# Interface edits in a minibinder against YtrA

The target is the HTH-type transcriptional repressor YtrA from Bacillota.

Target sequence: MEKINFDPKFPIYLQVMEAIRKDILAGRLKPGDKVPSVRELASQLGVNPNTIQKALSELEREGLLESARTSGRFVKENSEATRQALESACHQLSERYVQDMLDLGLKLEDISAYLLAYLKTRS

Starting binder sequence: SRLKRKLLEIIENQKDDIDEENLKKVVKILKAADTLEELKKAVKEIDKIIGADNYAIMKLLRNAIAAQ

Predicted starting complex, target first:
Amino acid sequence: MEKINFDPKFPIYLQVMEAIRKDILAGRLKPGDKVPSVRELASQLGVNPNTIQKALSELEREGLLESARTSGRFVKENSEATRQALESACHQLSERYVQDMLDLGLKLEDISAYLLAYLKTRS
Amino acid sequence: SRLKRKLLEIIENQKDDIDEENLKKVVKILKAADTLEELKKAVKEIDKIIGADNYAIMKLLRNAIAAQ
Repeated sequence: MEKINFDPKFPIYLQVMEAIRKDILAGRLKPGDKVPSVRELASQLGVNPNTIQKALSELEREGLLESARTSGRFVKENSEATRQALESACHQLSERYVQDMLDLGLKLEDISAYLLAYLKTRS
Repeated sequence: SRLKRKLLEIIENQKDDIDEENLKKVVKILKAADTLEELKKAVKEIDKIIGADNYAIMKLLRNAIAAQ
């Protein structure tokens, strides 16, 4: 798991949740993959084990992870919650992009053209 | 002071990740400090209380001091 540069404005457990959610949505953690243990994550991230336990339990409650008793936590397979989280994340990014471009003075009709032009330079 | 308020705000934002007993100690230590040097010493004292399990929180406090 990558190092997190924690933002002091937000609770650490929420940022841990977001980092794991991001790994799941991006496919770095695939359905059926084992999530690192509470102790491994606490050591890697420099956070209280209780913080990690809280973050993992909440992701399980949200339907992105599931427990297998003594085997730990795994990325849930065929998760509607994961599909909805991906759609929501894409929507939020699109809203941010559009709003930022409007704030720079671009018109709605120009915003899609600008994105398409940028994508041509990226490949 | 602005730094004192910022350090207390960081602790408030992370209160759910600190044991209640230790949180009371941390807040008391921060409230008793006023000058930059006192706040630096306070963060070092806080490190002794919570630092073993809260490296990330201590990094946030140190970064706030370093930004002065």

All structures and binding outcomes below are computed predictions, not experimental measurements.

## 1. Asp17→Lys

Asp17, on binder helix 1, rested against target Thr51 and hydrogen-bonded to it. With lysine there, the variant scored far below the starting design and was dropped. It could not be placed on the target with confidence. A long, positively charged side chain probably fitted poorly where a short one had met the threonine.

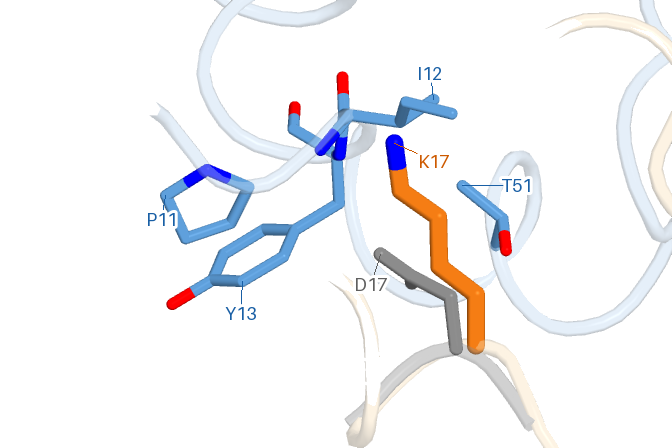
Asp17→Lys laid onto the earlier design's pose, with the old side chain in gray, the new one in orange, and target Pro11, Ile12, Tyr13 and Thr51 in blue. In every panel, a dashed line is a polar contact in that particular model; some don't hold up in repeat predictions, and the text doesn't count them.

## 2. Asn13→Ile

Asn13, also on binder helix 1, hydrogen-bonded to the backbone of target Pro8 and Lys9 and leaned on Lys9. Isoleucine was expected to enhance affinity, and this variant became the working design. Ile13 gave up the hydrogen bonds but lay across target Lys9, Phe10 and Pro11. Covering this largely nonpolar stretch of loop was apparently worth more than polar bonds that water could also supply.

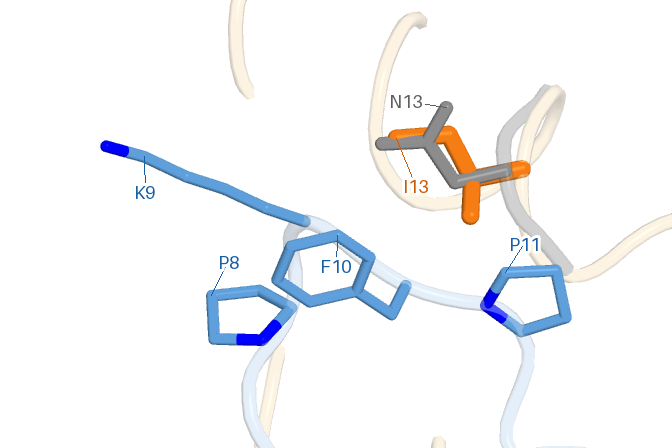
Asn13→Ile beside target Pro8, Lys9, Phe10 and Pro11.

## 3. Asn54→Gln

Asn54, in the loop between binder helices 3 and 4, only grazed target Gly46 and Asn48. Lengthening it to glutamine was computed to be unfavorable, so asparagine stayed. Gln54 brushed the same two residues, leaving the loss unexplained by contacts. Asparagine may better suit the loop's shape, since it adopts turn conformations that most residues find costly.

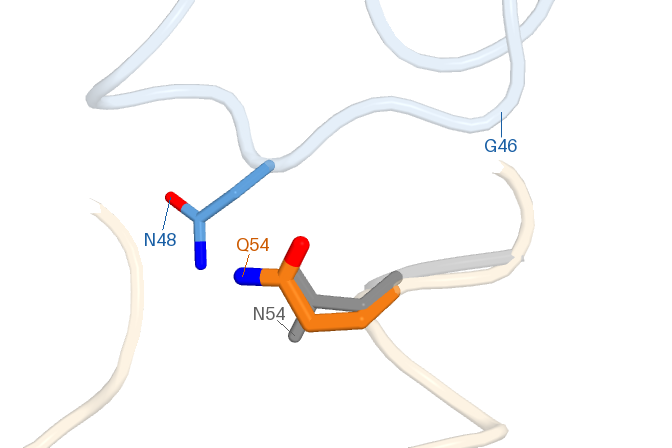
Asn54→Gln with target Gly46 and Asn48.

## 4. Gln14→Trp/Asp53→Tyr

Gln14, on binder helix 1, hydrogen-bonded to the backbone of target Phe10 and Ile12 and touched Pro11 and Ile12. Asp53, on binder helix 3, shared a backbone hydrogen bond with target Asn48. The double variant was expected to be a much weaker binder and was set aside. No reliable bound arrangement emerged. Tryptophan cannot reproduce the paired donor and acceptor of a glutamine amide, which is a plausible cause, although the tyrosine may have contributed.

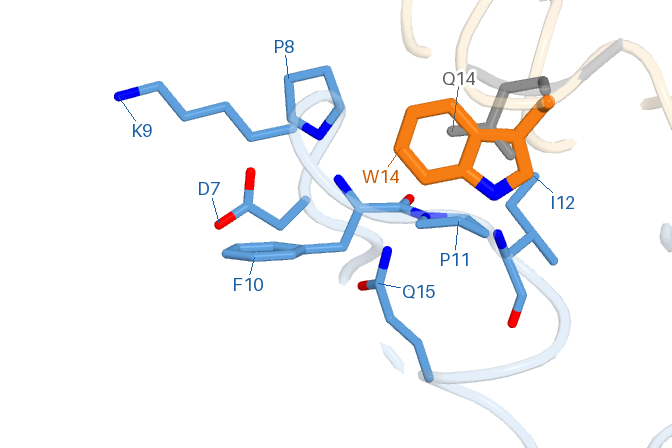
Gln14→Trp laid onto the earlier design's pose, with target Asp7 through Ile12 and Gln15.

## 5. Ile57→Val/Leu60→Ile

On binder helix 4, Ile57 just reached target Ile12, while Leu60 sat against target Phe6 and Pro8. The variant scored about level with the working design and was not kept. Val57 remained at the fringe of target Ile12, and Ile60 held Pro8 but lost Phe6.

Helix 1 contacts also shifted. Binder Ile10 left target Pro8, while binder Gln14 gained a hydrogen bond to that proline's backbone. Binder Asp16 formed a salt bridge with target Lys54, and binder Asp17 met target Ile12. These gains and losses may have canceled.

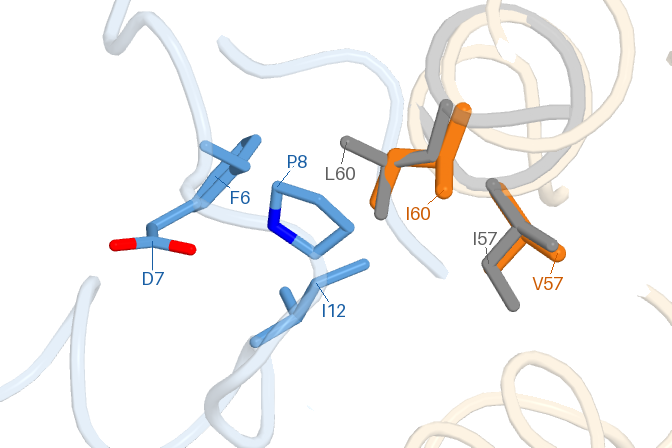
Ile57→Val/Leu60→Ile near target Phe6, Asp7, Pro8 and Ile12.

## 6. Tyr55→Arg/Leu60→Met

Tyr55, on binder helix 4, lay against target Gly46, their backbones joined by a hydrogen bond. Binder Leu60 touched target Phe6 and Pro8. Together the edits were computed to be favorable, and both entered the working design.

Arg55 kept the Gly46 contacts and added a hydrogen bond to the backbone of target Ser43. Met60 reached target Ile12 as well as Phe6 and Pro8. Binder Ile57 also settled against target Ile12, and binder Gln14 bonded to the backbone of target Pro8. Flexible, unbranched methionine may fill this hydrophobic patch better than leucine or isoleucine, but neither edit was tested alone.

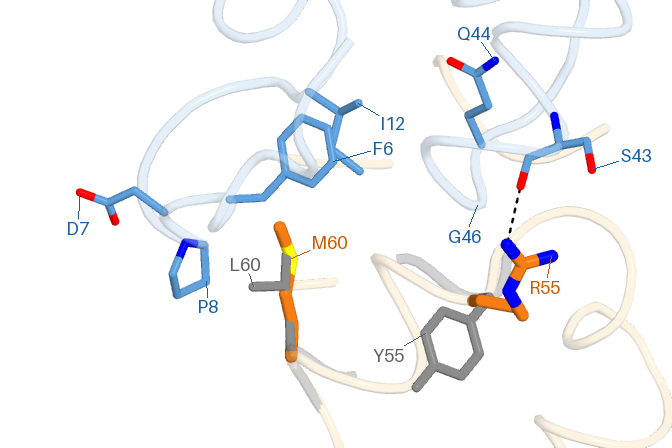
Tyr55→Arg/Leu60→Met with target residues including Phe6, Pro8, Ile12, Ser43 and Gly46.

## 7. Ile10→Leu

Ile10, on binder helix 1, made a nonpolar contact with target Pro8. Swapping it for leucine left predicted affinity essentially unchanged, and isoleucine was retained. Leu10 touched the same proline, and binder Asp19 picked up a hydrogen bond to target Asn48 without evident benefit. Either aliphatic side chain seemed adequate to cover the proline ring.

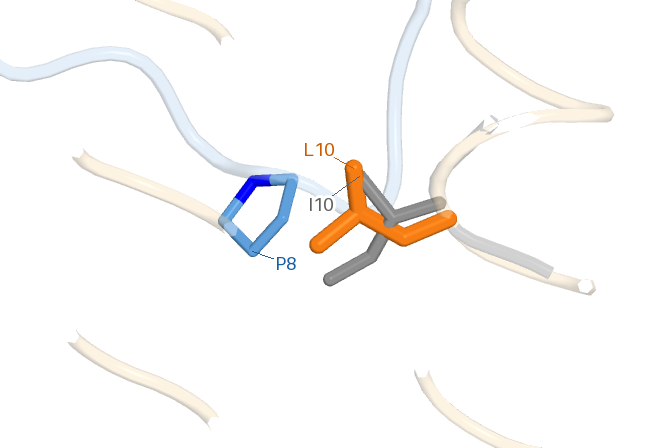
Ile10→Leu next to target Pro8.

## 8. Asp17→Asn/Arg55→Lys

Binder Asp17 touched and hydrogen-bonded to target Thr51, and its backbone now bonded to target Asn48. Binder Arg55 engaged target Ser43 and Gly46. This pair was computed to be roughly neutral and was not carried forward. Asn17 reproduced the aspartate's contacts, suggesting that the position did not need a negative charge. Lys55 held Gly46 but lost the Ser43 bond, and binder Ile57 slipped from target Ile12, so neither contact appeared essential.

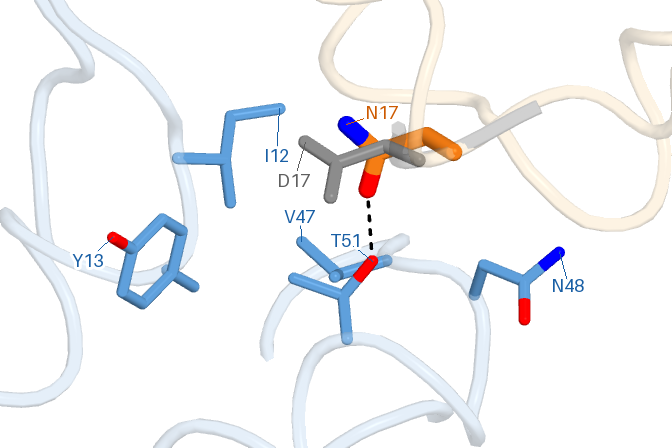
Asp17→Asn among target Ile12, Tyr13, Val47, Asn48 and Thr51.

## 9. Asp17→Ser/Asp53→Glu

Both binder aspartates hydrogen-bonded to target Asn48 through their backbones, and Asp17 also touched and bonded to target Thr51. The variant scored above the working design and replaced it. Ser17 retained only the hydrogen bond to Thr51. Glu53 kept its backbone bond and made a further hydrogen bond to Asn48. Serine may satisfy the threonine without bringing a charge into the interface, and glutamate's extra reach may help, but the two effects were not separated.

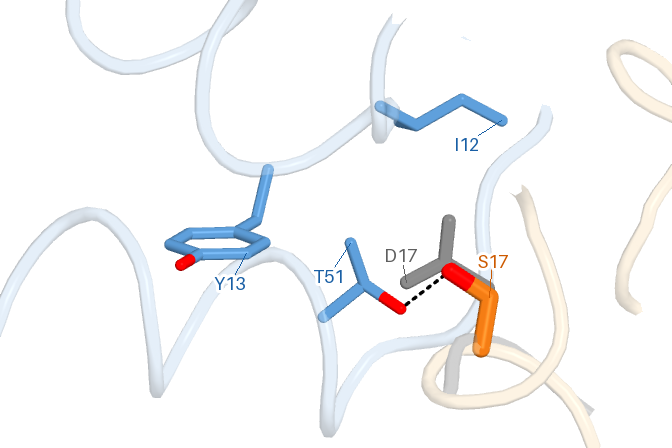
Asp17→Ser with target Ile12, Tyr13 and Thr51.

## 10. Glu53→Asp/Arg55→Glu

Binder Glu53 was hydrogen-bonded to target Asn48, and binder Arg55 to target Ser43 and Gly46. Shortening one and reversing the charge of the other was expected to make little difference to affinity, and the working design stood. The extra Asn48 bond and the Ser43 bond disappeared, but Asp53 and Glu55 still rested on Asn48 and Gly46 respectively, with their backbone-to-backbone bonds intact. The main chain probably did most of the work at both positions, which indirectly points to Ser17 and Met60 as sources of the earlier gains.

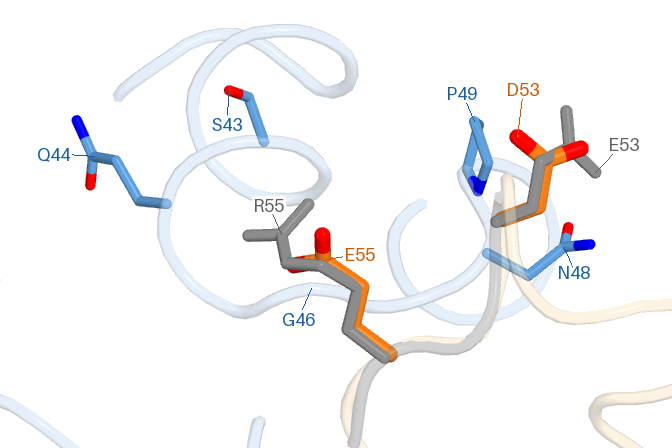
Glu53→Asp/Arg55→Glu alongside target Ser43, Gln44, Gly46, Asn48 and Pro49.

## 11. Ala56→Gly

Ala56, on binder helix 4, nestled against target Phe6 and shared a backbone hydrogen bond with target Gly46. Removing its methyl group was expected to reduce affinity sharply, so alanine stayed. Gly56 lost both interactions, keeping only a faint contact with Gly46. The methyl probably filled a small space beside the phenylalanine, and glycine's flexibility may also have loosened the start of the helix.

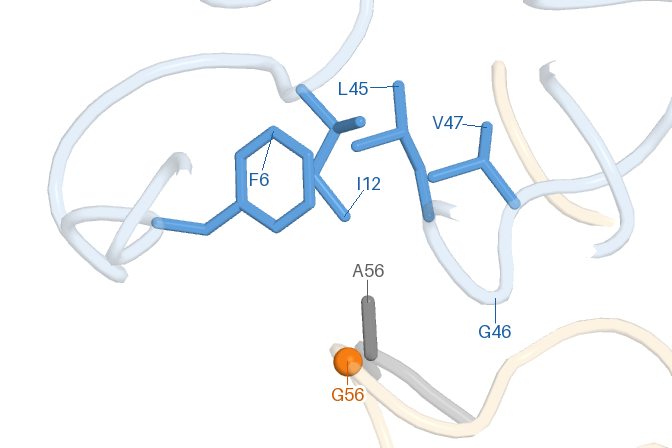
Ala56→Gly with target Phe6, Ile12, Leu45, Gly46 and Val47.

## 12. Glu53→Val

Binder Glu53 held target Asn48 through a backbone-to-backbone bond and an additional hydrogen bond. The valine variant scored on a par with the working design and was not adopted. Val53 preserved the backbone bond and lay against Asn48, while the backbone of binder Ser17 gained a bond to the same residue. This again suggested that the glutamate side chain was replaceable.

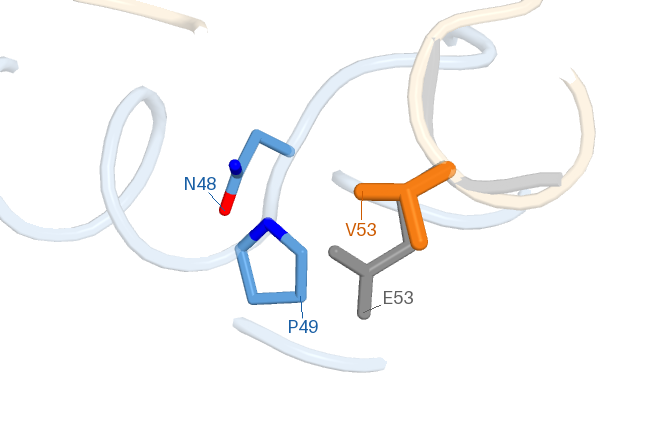
Glu53→Val beside target Asn48 and Pro49.

## 13. Asp16→Glu

Asp16, on binder helix 1, formed a salt bridge with target Lys54 in the working design. Glutamate brought no appreciable change in predicted binding, and aspartate remained. Glu16 made the same salt bridge, presumably because the flexible lysine could accommodate either length of acid.

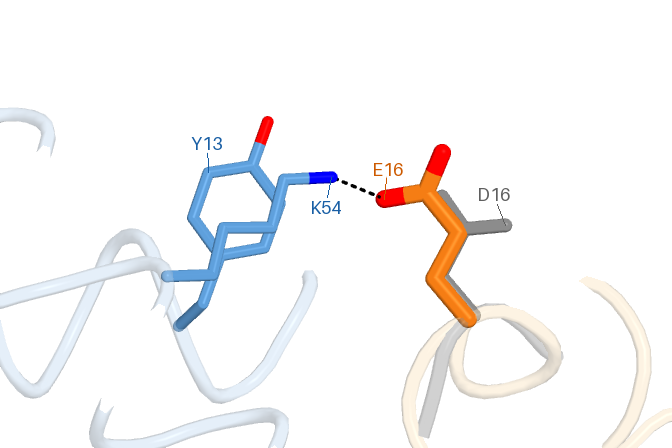
Asp16→Glu with target Tyr13 and Lys54.

## 14. Lys28→Glu/Ala32→Lys

Lys28 and Ala32, on binder helix 2, had no persistent contact with the target. The variant was expected to bind about as well as the working design, and neither edit was kept. Glu28 and Lys32 likewise stayed clear of the target, which probably explains why their charges mattered so little.

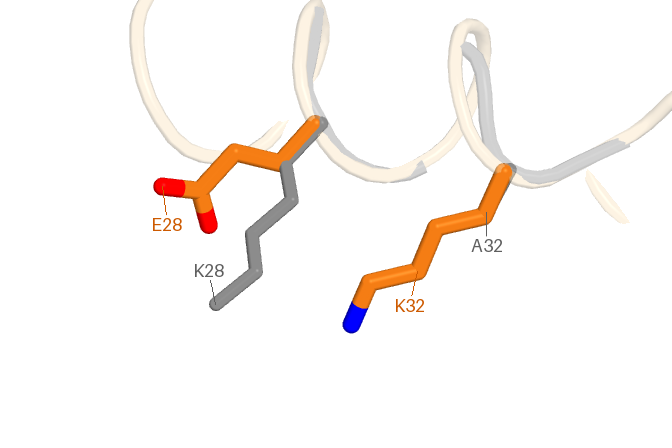
Lys28→Glu/Ala32→Lys, with no target residue near enough to be drawn.

## 15. Gln14→Phe/Ser17→Tyr

Binder Gln14 hydrogen-bonded to the backbone of target Pro8, Phe10 and Ile12 and leaned on Ile12, while binder Ser17 bonded to target Thr51. Aromatic rings at both positions were computed to be strongly unfavorable and were discarded. The prediction gave no dependable placement for the binder. Phenylalanine's side chain cannot make the glutamine's hydrogen bonds, and tyrosine is probably too bulky for position 17. Either could account for the loss, in line with variants 1 and 4.

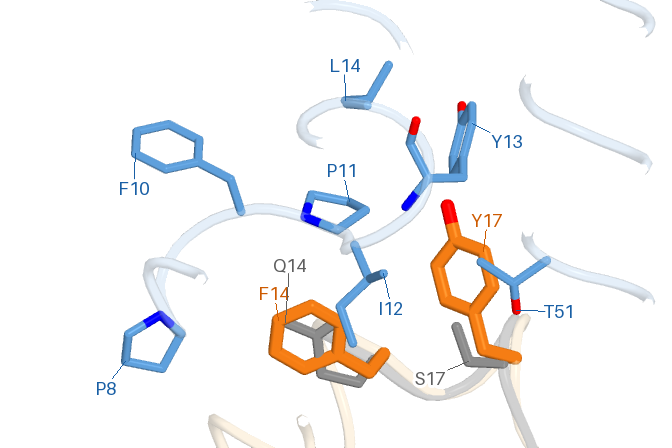
Gln14→Phe/Ser17→Tyr laid onto the earlier design's pose, with target Pro8, Phe10 through Leu14, and Thr51.

## 16. Asn54→Leu/Arg55→Gln

Binder Asn54 lightly brushed target Gly46 and Asn48, while binder Arg55 bonded to target Ser43 and Gly46 and lay against the glycine. This variant fell far below the working design in predicted affinity and was rejected.

Leu54 pressed against target Val47 and Asn48, and Gln55 kept only the backbone bond to Gly46. Neighboring binder Glu53 still touched Asn48 but lost its hydrogen bonds to it. Since position 55 had tolerated other side chains and position 54 had not, leucine was the likelier cause, perhaps by pulling the loop out of its backbone pairing with the target.

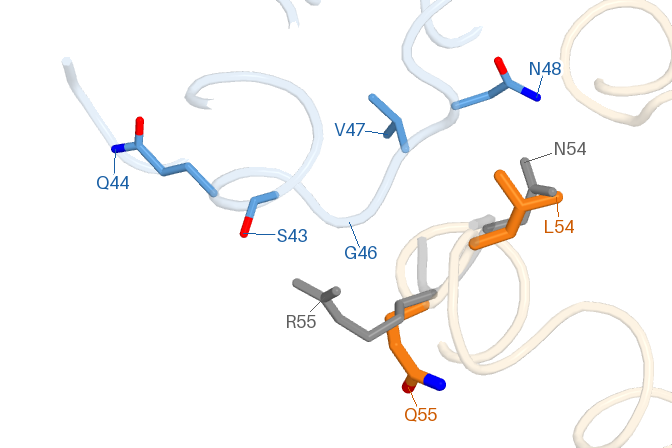
Asn54→Leu/Arg55→Gln near target Ser43, Gln44, Gly46, Val47 and Asn48.

## Final design and what the target favors

The best design was variant 9, carrying Asn13→Ile/Asp17→Ser/Asp53→Glu/Tyr55→Arg/Leu60→Met. It was expected to be a much stronger binder than the starting design, and its interface was predicted with confidence.

Final binder sequence: SRLKRKLLEIIEIQKDSIDEENLKKVVKILKAADTLEELKKAVKEIDKIIGAENRAIMKMLRNAIAAQ

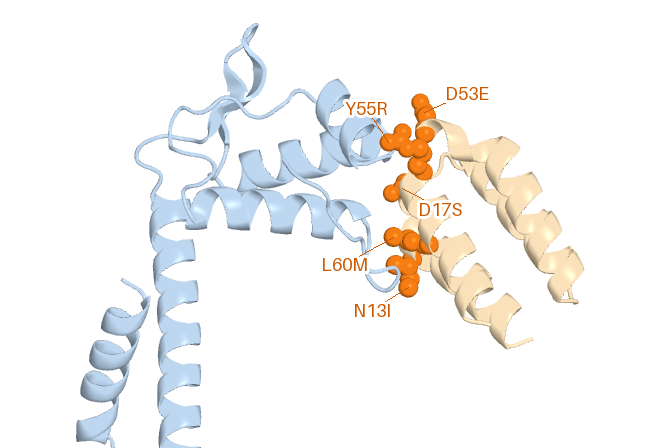
The whole final complex, with the target in pale blue, the binder in pale orange, and side chains that differ from the start as orange spheres.

The predictions favored nonpolar cover for the target segment from Phe6 to Ile12. On the binder, this meant isoleucine or leucine at 10, isoleucine at 13 and alanine at 56, supported by Ile57 and Met60. Among these, the amide of binder Gln14 supplied hydrogen bonds to the target backbone.

Along target Gly46 to Asn48, the predictions favored backbone pairing from binder positions 53, 55 and 56, with asparagine kept at 54. The side chains at 53 and 55 could vary in size and charge. A short polar residue at binder position 17 suited target Thr51, and either acid at 16 paired with target Lys54.

The changes to avoid in the binder, by these predictions, were lysine at 17, glutamine at 54 and glycine at 56. Aromatic residues at 14 or 17 and leucine at 54 also looked costly, although that evidence came only from paired edits.